The target was the FeoA-like domain-containing protein of a ferrous iron transporter from Pleurocapsales.

Target sequence: MLVQTNIKELSMGSVATVVGFDKVYGGYIGKLLAKGLTPGTTFTVLNLTLPGSEIAIMLPEKIVKLSKPEVDALCIEEIKEEEV

Starting nanobody, with residues numbered sequentially along the chain: DVQLVESGGGLVQPGGSLRLSCAASGRNFSVLPAGWFRQAPGKEREFVVAITRSGNTYDAVSLEGRFTISRDNAKNTVYLQINSLRPEDTAVYYCASVILRYVRSTGQPIPRMYWGQGTLVTVSS

This is the structural model for those sequences.
């Protein structure tokens, strides 16, 4: 079962997991991996209103900016409160 | 369990300063990223500033550097220094952190966002 959600559909403060990449934007996958966005990585959405449709996210050890094509290449699953 | 408790809110005049604290009770807060968010009356919650485990910080550019986050890992506490306060800074300020929880049956790490109760900051002459 394939689950895809765009980060821009989330709210500030939402937590999500990288589940994969969209091959339509395959040229950006290497950039995402270099930024630490591997499948299974968790992140928090910090800011959705940066210029140029950029998004700031927080990884456990760093803060990363994603360009519009990087956002479009990234497949994520939002984490809800239920899994404890 | 982990509980985040904000303090330091109150009524201040424009141009004043205020320092908010967020203390964690329970387990090791000092190794987790943390942040401050705020929600003004009738508006959506918005990002203010965050700090990573290693101490790197990121703030919302629209706040013009007036908001500074810091942490004291020995005290398991995160701070928000707010300077040059303006009426539009009136909001409930929330401390938040991402904490890994583990599914008992599989051991799978699941990050969860933990929020404090909020502390009200009112900027009024």
């Amino acid at each position: 079962m394939l689950v895809q959600t765009n980060i821009k559909e989330l709210s500030m403060g939402s937590v999500a997991t990288v589940v994969g990449f969209d091959k339509v934007y395959g040229g950006y996958i290497g950039k995402l991996l270099a930024k630490g966005l591997t499948p299974g990585t968790t992140f928090t959405v910090l800011n959705l209103t940066l210029p140029g449709s950029e998004i700031a996210i927080m990884l456990p050890e760093k803060i990363v900016k994603l360009s519009k094509p990087e956002v479009d290449a990234l497949c994520i699953e939002e984490i809800k409160e239920e899994e404890v | 369990d982990v509980q985040l408790v904000e303090s330091g809110g109150g009524l201040v005049q424009p141009g004043g300063s205020l320092r908010l604290s967020c203390a964690a009770s329970g387990r090791n807060f000092s190794v987790l990223p943390a942040g401050w968010f705020r929600q003004a009356p009738g508006k959506e919650r918005e990002f203010v500033v965050a700090i990573t485990r290693s101490g790197n910080t990121y703030d919302a550019v629209s706040l013009e550097g007036r908001f500074t986050i810091s942490r004291d890992n020995a005290k398991n506490t995160v701070y928000l220094q707010i300077n040059s306060l303006r009426p539009e800074d009136t909001a409930v300020y929330y401390c938040a952190s991402v904490i890994l929880r583990y599914v008992r049956s599989t051991g799978q790490p699941i990050p969860r966002m933990y929020w404090g109760q909020g502390t009200l900051v009112t900027v009024s002459s």

Every structure and binding outcome here came from a prediction model, and none was measured.

## Variant 1: positions 103 and 111

In the nanobody's CDR3, valine 103 was changed to serine and proline 111 to serine. Neither had known partners, because the model could not place the starting design reliably on the target. Predicted affinity stayed about the same, so the start remained the running best. Ser103 hydrogen bonded to the target's Glu82 and Ser111 grazed its Val15, apparently too little to anchor the nanobody.

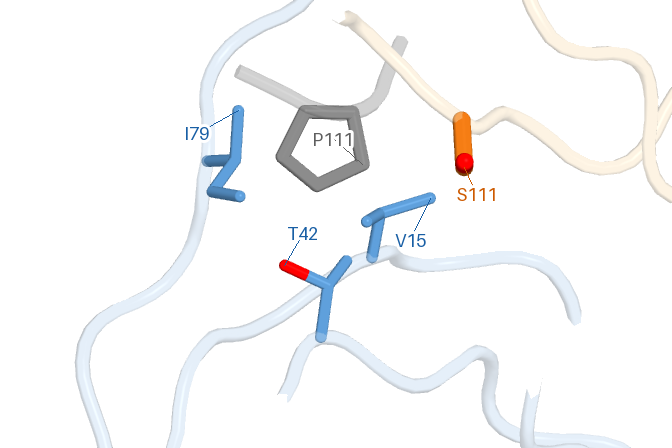
Proline 111 to serine near the target's Val15, Thr42 and Ile79, with the old side chain in gray, the new one in orange and target residues in blue. In every panel, a dashed line is a polar contact in that particular model; the text follows the consensus of the predictions, so the two can differ.

## Variant 2: positions 52 and 54

Two CDR2 residues, also without established contacts, were changed: threonine 52 to histidine and serine 54 to glycine. By the model, this variant was less likely to bind, and it was dropped. Its placement was still uncertain, so no contact could explain the decline.

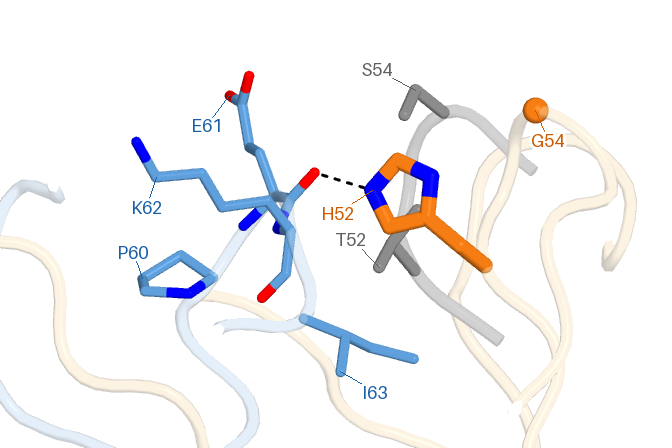
Threonine 52 to histidine and serine 54 to glycine, with the target's Pro60, Glu61, Lys62 and Ile63.

## Variant 3: positions 51 and 56

Again in CDR2 of the unplaced starting design, isoleucine 51 was changed to arginine and asparagine 56 to serine. The pair was predicted to be harmless but brought no gain, and the start was retained. Neither new side chain touched the target consistently, which may be why even an added charge mattered so little.

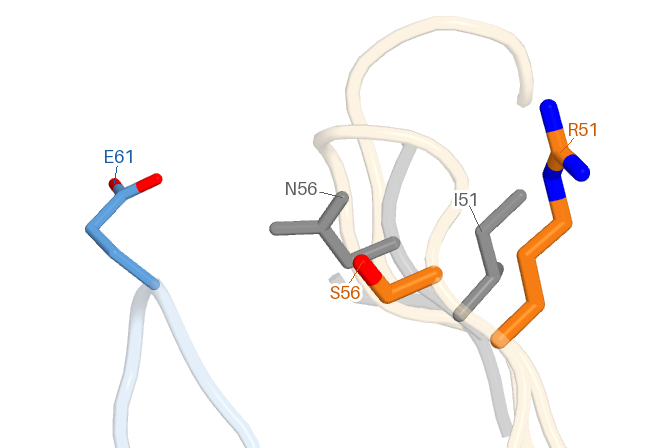
Isoleucine 51 to arginine and asparagine 56 to serine, with the target's Glu61.

## Variant 4: positions 33 and 98

This variant changed proline 33 to serine in CDR1 and valine 98 to histidine in CDR3, neither of which had defined partners. The modelled interaction got far stronger, and this became the running best.

Ser33 lay against the target's Met58 and hydrogen bonded to the backbone of its Leu59 and Pro60, including a backbone-to-backbone bond with Pro60. His98 rested on the target's Thr42, Phe43, Met58 and Pro60, and hydrogen bonded to Thr44 and the Met58 backbone.

Proline has no backbone NH to donate, whereas serine offers both that and a hydroxyl. Histidine adds a flat ring with two nitrogens, suited to a patch that mixes greasy and polar groups. Both probably helped fix the pose, though their shares could not be separated.

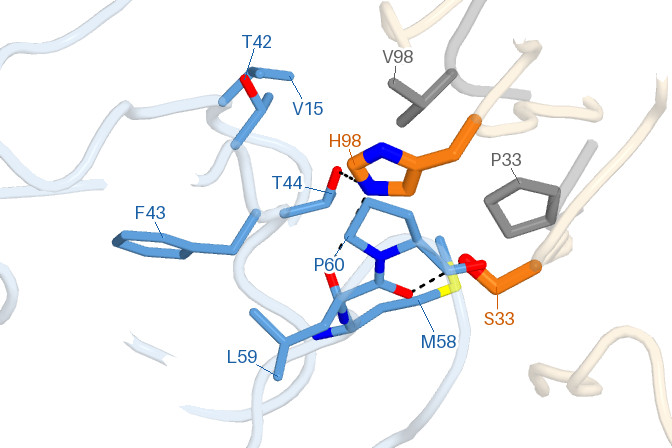
Valine 98 to histidine and proline 33 to serine, with the target's Thr42, Phe43, Thr44, Met58, Leu59 and Pro60.

## Variant 5: positions 33 and 52

Next came serine 33 to histidine and threonine 52 to valine. Ser33 had bonded to the target's backbone at Leu59 and Pro60, while Thr52 had leaned on its Lys62 and Ile63. Predicted affinity was much lower, leaving variant 4 in place. The model no longer found a dependable pose. A ring may not have fitted where the serine had approached so closely, although the lost threonine hydroxyl could also have mattered.

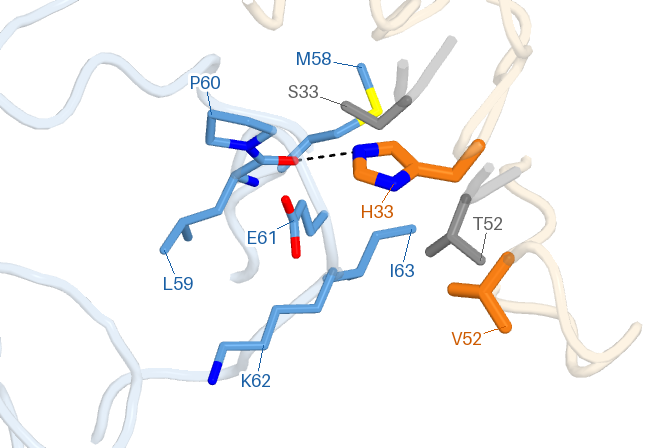
Serine 33 to histidine and threonine 52 to valine, beside the target's stretch from Met58 to Ile63.

## Variant 6: positions 32 and 51

Leucine 32 was changed to isoleucine and isoleucine 51 to leucine. The first had rested on the target's Pro60, and the second had just brushed its Ile63. These swaps were predicted to be very harmful and were discarded. The pose became unreliable, and the contacts did not show why. Moving a side-chain branch may have disturbed the loops around the nanobody's Ser33 and Thr52.

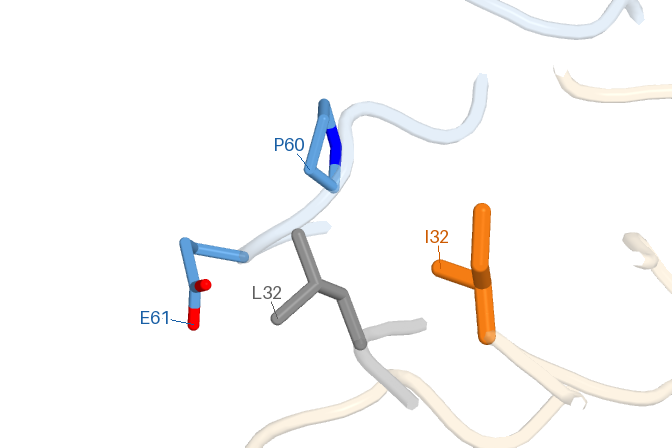
Leucine 32 to isoleucine, with the target's Pro60 and Glu61.

## Variant 7: positions 32 and 52

Here the changes were leucine 32 to serine and threonine 52 to leucine, replacing side chains that had met the target's Pro60 and its Lys62 and Ile63, respectively. The modelled interaction got weaker, so variant 4 stayed the running best.

Ser32 still touched the target's Pro60 and hydrogen bonded to its backbone and to Glu61. Leu52 reached the target's Glu61, Lys62 and Ile63, but the nanobody's framework Phe47 lost the target's Met12. Extra bulk at 52 may have shifted the nanobody, at a cost the new hydrogen bonds did not repay.

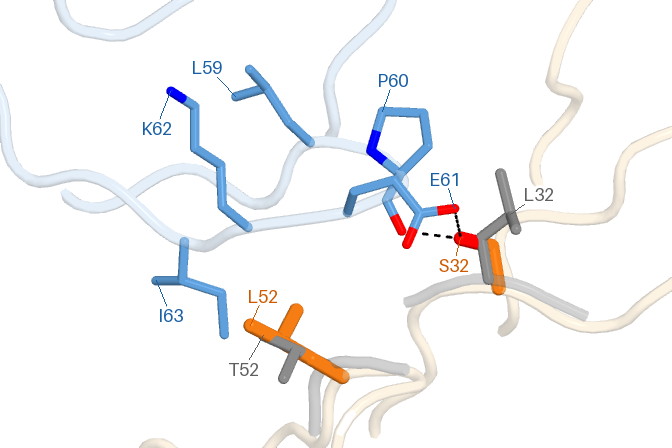
Threonine 52 to leucine and leucine 32 to serine, with the target's Leu59 through Ile63.

## Variant 8: positions 32 and 113

Leucine 32, on the target's Pro60, was changed to tryptophan. It was paired with methionine 113 to valine in CDR3, where the methionine had spanned the target's Val15, Thr44 and Met58. The result was more likely to bind, by the model, and took over as the running best.

Trp32 covered both Pro60 and Glu61 of the target, while Val113 kept only Val15. The nanobody's Phe37 and Ala50 gained the target's Leu46, although its Arg45 and Arg53 lost salt bridges to Glu81 and Glu61, respectively. Aromatic rings sit well against proline, and the shorter valine may have let the nanobody settle toward Leu46, but either change could have driven the gain.

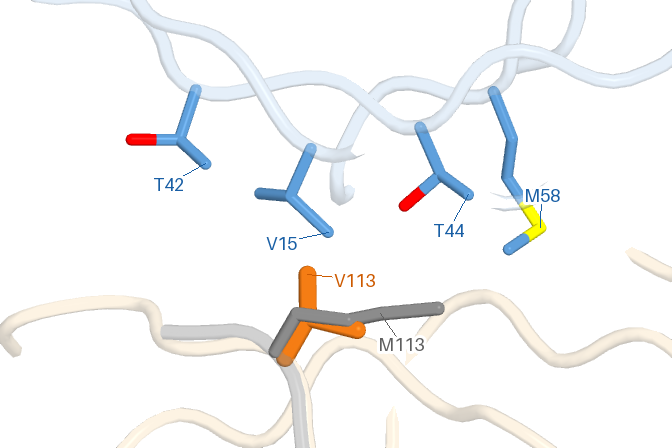
Methionine 113 to valine, with the target's Val15, Thr42, Thr44 and Met58.

## Variant 9: positions 28 and 98

This variant combined asparagine 28 to glycine in CDR1 with histidine 98 to serine. Asn28 had no lasting target contact, whereas His98 had touched the target's Thr42, Phe43 and Met58 through Pro60, and made two hydrogen bonds. Predicted affinity fell sharply, and variant 8 was kept. No trustworthy pose remained. Serine was probably too short to replace the ring, though the glycine might also have loosened CDR1.

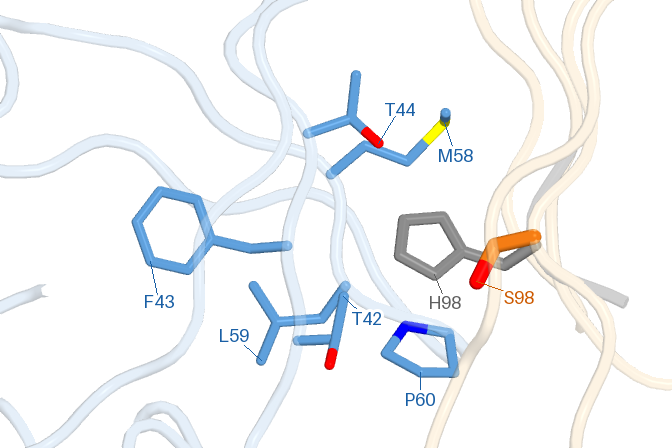
Histidine 98 to serine, laid onto the earlier design's pose, with the target's Thr42, Phe43, Thr44, Met58, Leu59 and Pro60.

## Variant 10: positions 35 and 112

Glycine 35 was changed to isoleucine in CDR1, and arginine 112 to methionine in CDR3. The glycine had only skimmed the target's Met58, and the arginine had no regular partner. The modelled interaction became much weaker, and neither change was carried forward.

Ile35 pressed against the target's Thr44, Leu46 and Met58, and Met112 met its Glu81. The nanobody's Arg53 regained its salt bridge and Trp32 bonded to the target's Pro60 backbone, but Ser33 lost its bond to Leu59 and its backbone pairing with Pro60. The isoleucine may have acted as a wedge, adding contact while prying an anchor loose.

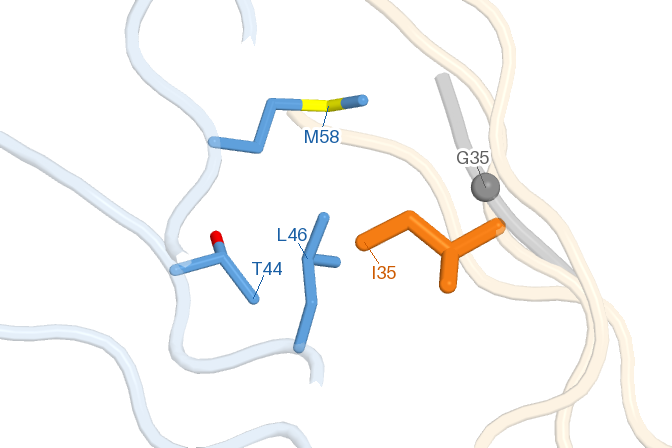
Glycine 35 to isoleucine, with the target's Thr44, Leu46 and Met58.

## Variant 11: positions 33 and 35

The changes were serine 33 to threonine, where the serine had bonded to the target's backbone, and glycine 35 to aspartate, at the edge of the target's Met58. By the model, binding was far less likely, so variant 8 stood.

Thr33 still touched the target's Met58 but made none of the serine's hydrogen bonds. Asp35 grazed the target's Thr44, Leu46 and Met58, which offered no countercharge. Any side chain at 35 may have crowded this spot, and threonine's extra methyl could have added to the problem.

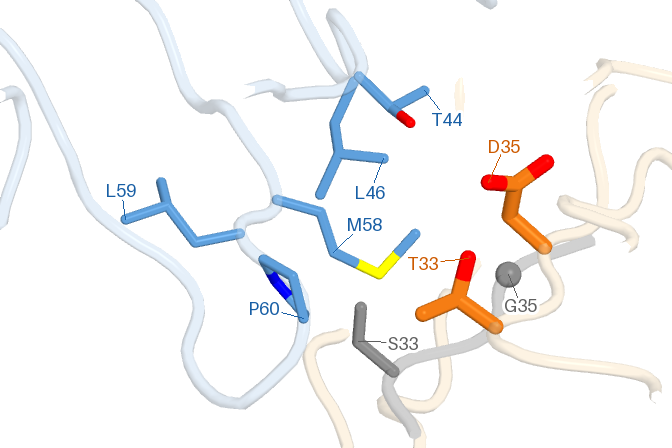
Serine 33 to threonine and glycine 35 to aspartate, with the target's Thr44, Leu46, Met58, Leu59 and Pro60.

## Variant 12: positions 52 and 111

Threonine 52 was changed to serine and proline 111 to threonine. They had rested on the target's Lys62 and Ile63 and on its Pro60, respectively. The pair was predicted to be helpful, making this the new running best.

Ser52 only brushed the target's Glu61, Lys62 and Ile63, and Thr111 kept the Pro60 contact. Nearby, the nanobody's Ala50 gained the target's Ile63, while Arg53 settled against Glu61 and formed a backbone-to-backbone hydrogen bond with it. Removing a methyl at 52 plausibly let CDR2 move closer, though a contribution from Thr111 could not be excluded.

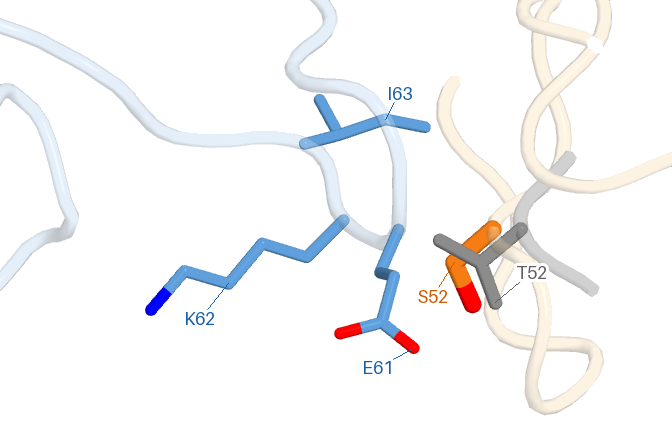
Threonine 52 to serine, with the target's Glu61, Lys62 and Ile63.

## Variant 13: positions 32 and 98

Tryptophan 32 was changed to methionine and histidine 98 to tyrosine. The tryptophan had covered the target's Pro60 and Glu61, and the histidine had bridged its Thr44 and Met58. Predicted affinity was far lower, and variant 12 was retained.

Met32 found no consistent partner, and Tyr98 touched only the target's Met58. Being aromatic was apparently not enough at 98, since the longer tyrosine reproduced neither hydrogen bond. Losing the tryptophan may have compounded this.

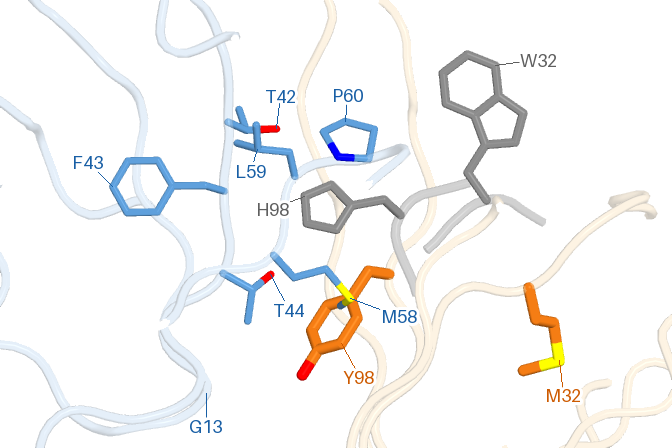
Histidine 98 to tyrosine and tryptophan 32 to methionine, with the target's Thr42, Phe43, Thr44, Met58, Leu59 and Pro60.

## Variant 14: positions 98 and 113

This variant took histidine 98 to valine, at the target's Thr44 and Met58, and valine 113 to threonine, at its Val15. The model judged the combination very harmful, and the running best was unchanged.

Val98 reached only the target's Pro60. Thr113 hydrogen bonded to the target's Thr44 and Ser33 to its Lys62 backbone, while the nanobody's Phe47 lost Met12. Bonding to Thr44 from another position seemingly could not replace everything the histidine had supplied.

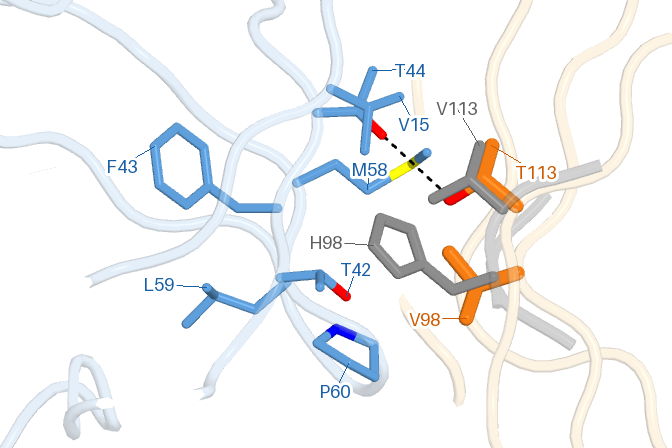
Histidine 98 to valine and valine 113 to threonine, with the target's Val15, Thr42, Thr44, Met58 and Pro60.

## Variant 15: positions 52 and 58

In CDR2, serine 52 was changed to leucine and tyrosine 58 to tryptophan. Ser52 had lightly touched the target's Glu61 through Ile63. Tyr58 had hydrogen bonded to the target's Asn47 and lain against that residue, Ala56, Ile63 and Lys65. The modelled interaction weakened, so both changes were set aside.

Trp58 met the target's Leu46, Ala56 and Ile63 but lacked the Asn47 bond. Leu52 made fuller contact than serine, yet the nanobody's Ala50 lost Leu46 and Ile63, and Arg53 lost its backbone bond to Glu61. As in variant 7, leucine may have held the nanobody slightly out of position.

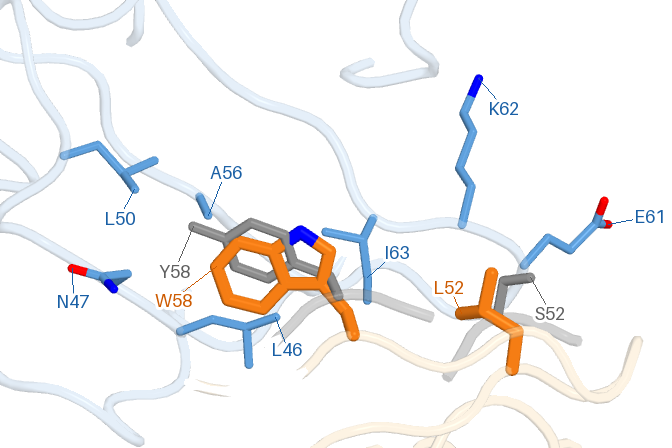
Tyrosine 58 to tryptophan and serine 52 to leucine, with the target's Leu46, Asn47, Ala56, Glu61, Lys62 and Ile63.

## Variant 16: positions 98 and 113

The change of histidine 98 to valine was now paired with valine 113 to methionine. The old residues had touched the target's patch around Thr44 and Met58 and its Val15, respectively. This variant was much less likely to bind, by the model, and did not replace variant 12.

Met113 again spanned the target's Val15, Thr44 and Met58, but Val98 met only Pro60. The nanobody's Arg45 and Phe47 lost packing with Gly13 and Met12, and Arg53 lost its backbone bond. Because Met113 had been compatible with variant 4, the missing histidine was the likelier cause.

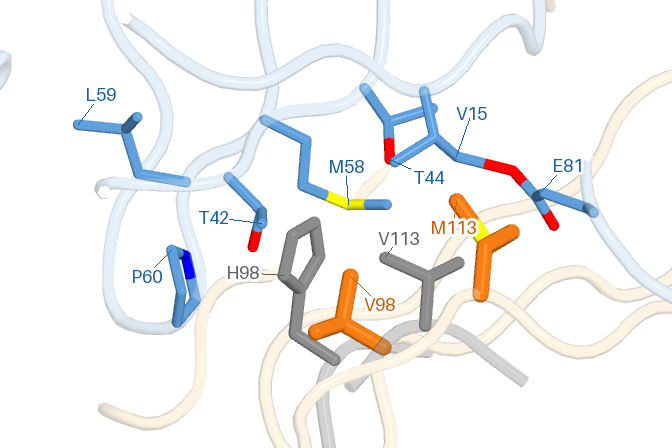
Histidine 98 to valine and valine 113 to methionine, with the target's Val15, Thr42, Thr44, Met58 and Pro60.

## Variant 17: positions 33 and 52

Serine 33 was changed to aspartate and serine 52 to asparagine. The first had bonded to the target's Leu59 and Pro60 backbone, and the second had skimmed its Glu61 through Ile63. Predicted affinity dropped steeply, and variant 12 remained the running best. The model could no longer place the nanobody with confidence. A charged aspartate cannot donate a side-chain hydrogen bond to backbone carbonyls, and asparagine may have been too large at 52.

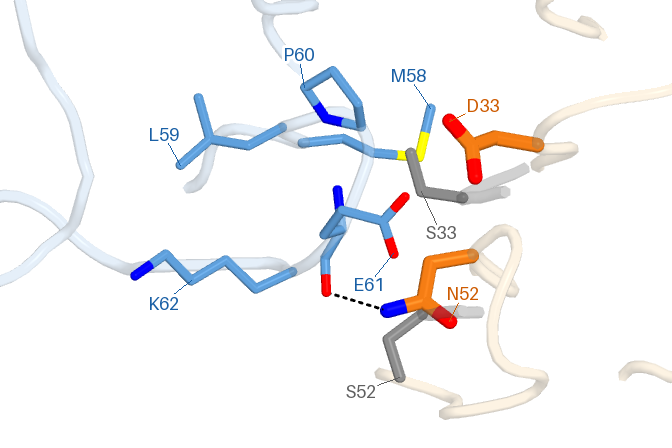
Serine 33 to aspartate and serine 52 to asparagine, with the target's Met58 through Lys62.

## The overall best and what the target wanted

Variant 12 was the best design, with a confidently modelled interface and far higher predicted affinity than the start. It carried Trp32, Ser33, Ser52, His98, Thr111 and Val113 from variants 4, 8 and 12.

Final sequence: DVQLVESGGGLVQPGGSLRLSCAASGRNFSVWSAGWFRQAPGKEREFVVAISRSGNTYDAVSLEGRFTISRDNAKNTVYLQINSLRPEDTAVYYCASHILRYVRSTGQPITRVYWGQGTLVTVSS

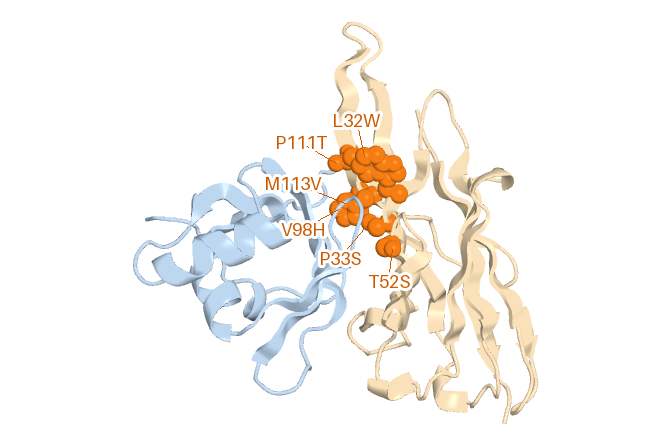
The whole final complex, with the target in pale blue, the nanobody in pale orange and side chains that differ from the start as orange spheres.

The predictions favored two polar anchors on the nanobody: a small serine at 33, bonding to the target's Leu59 and Pro60 backbone, and a histidine at 98, linking its Thr44 and Met58. Every variant that replaced either anchor fared far worse in the model, although each also carried a second change.

Around these, the model favored a broad ring at 32 over the target's Pro60 and Glu61, glycine at 35, and a small side chain at 52 that left room for Arg53 to pair with Glu61. The nanobody's Tyr58 supplied a hydrogen bond to the target's Asn47, and its Thr111 and Val113 met Pro60 and Val15. Framework residues Phe37, Arg45, Phe47 and Trp115 covered the target's surface around Met12, Gly13 and Leu46.

The predictions argued against added bulk at 33, 35 or 52, negative charge at 33 or 35, and trading the histidine's hydrogen bonds for nonpolar contact. Extra contacts at one position tended not to pay when they came with the loss of close ones elsewhere.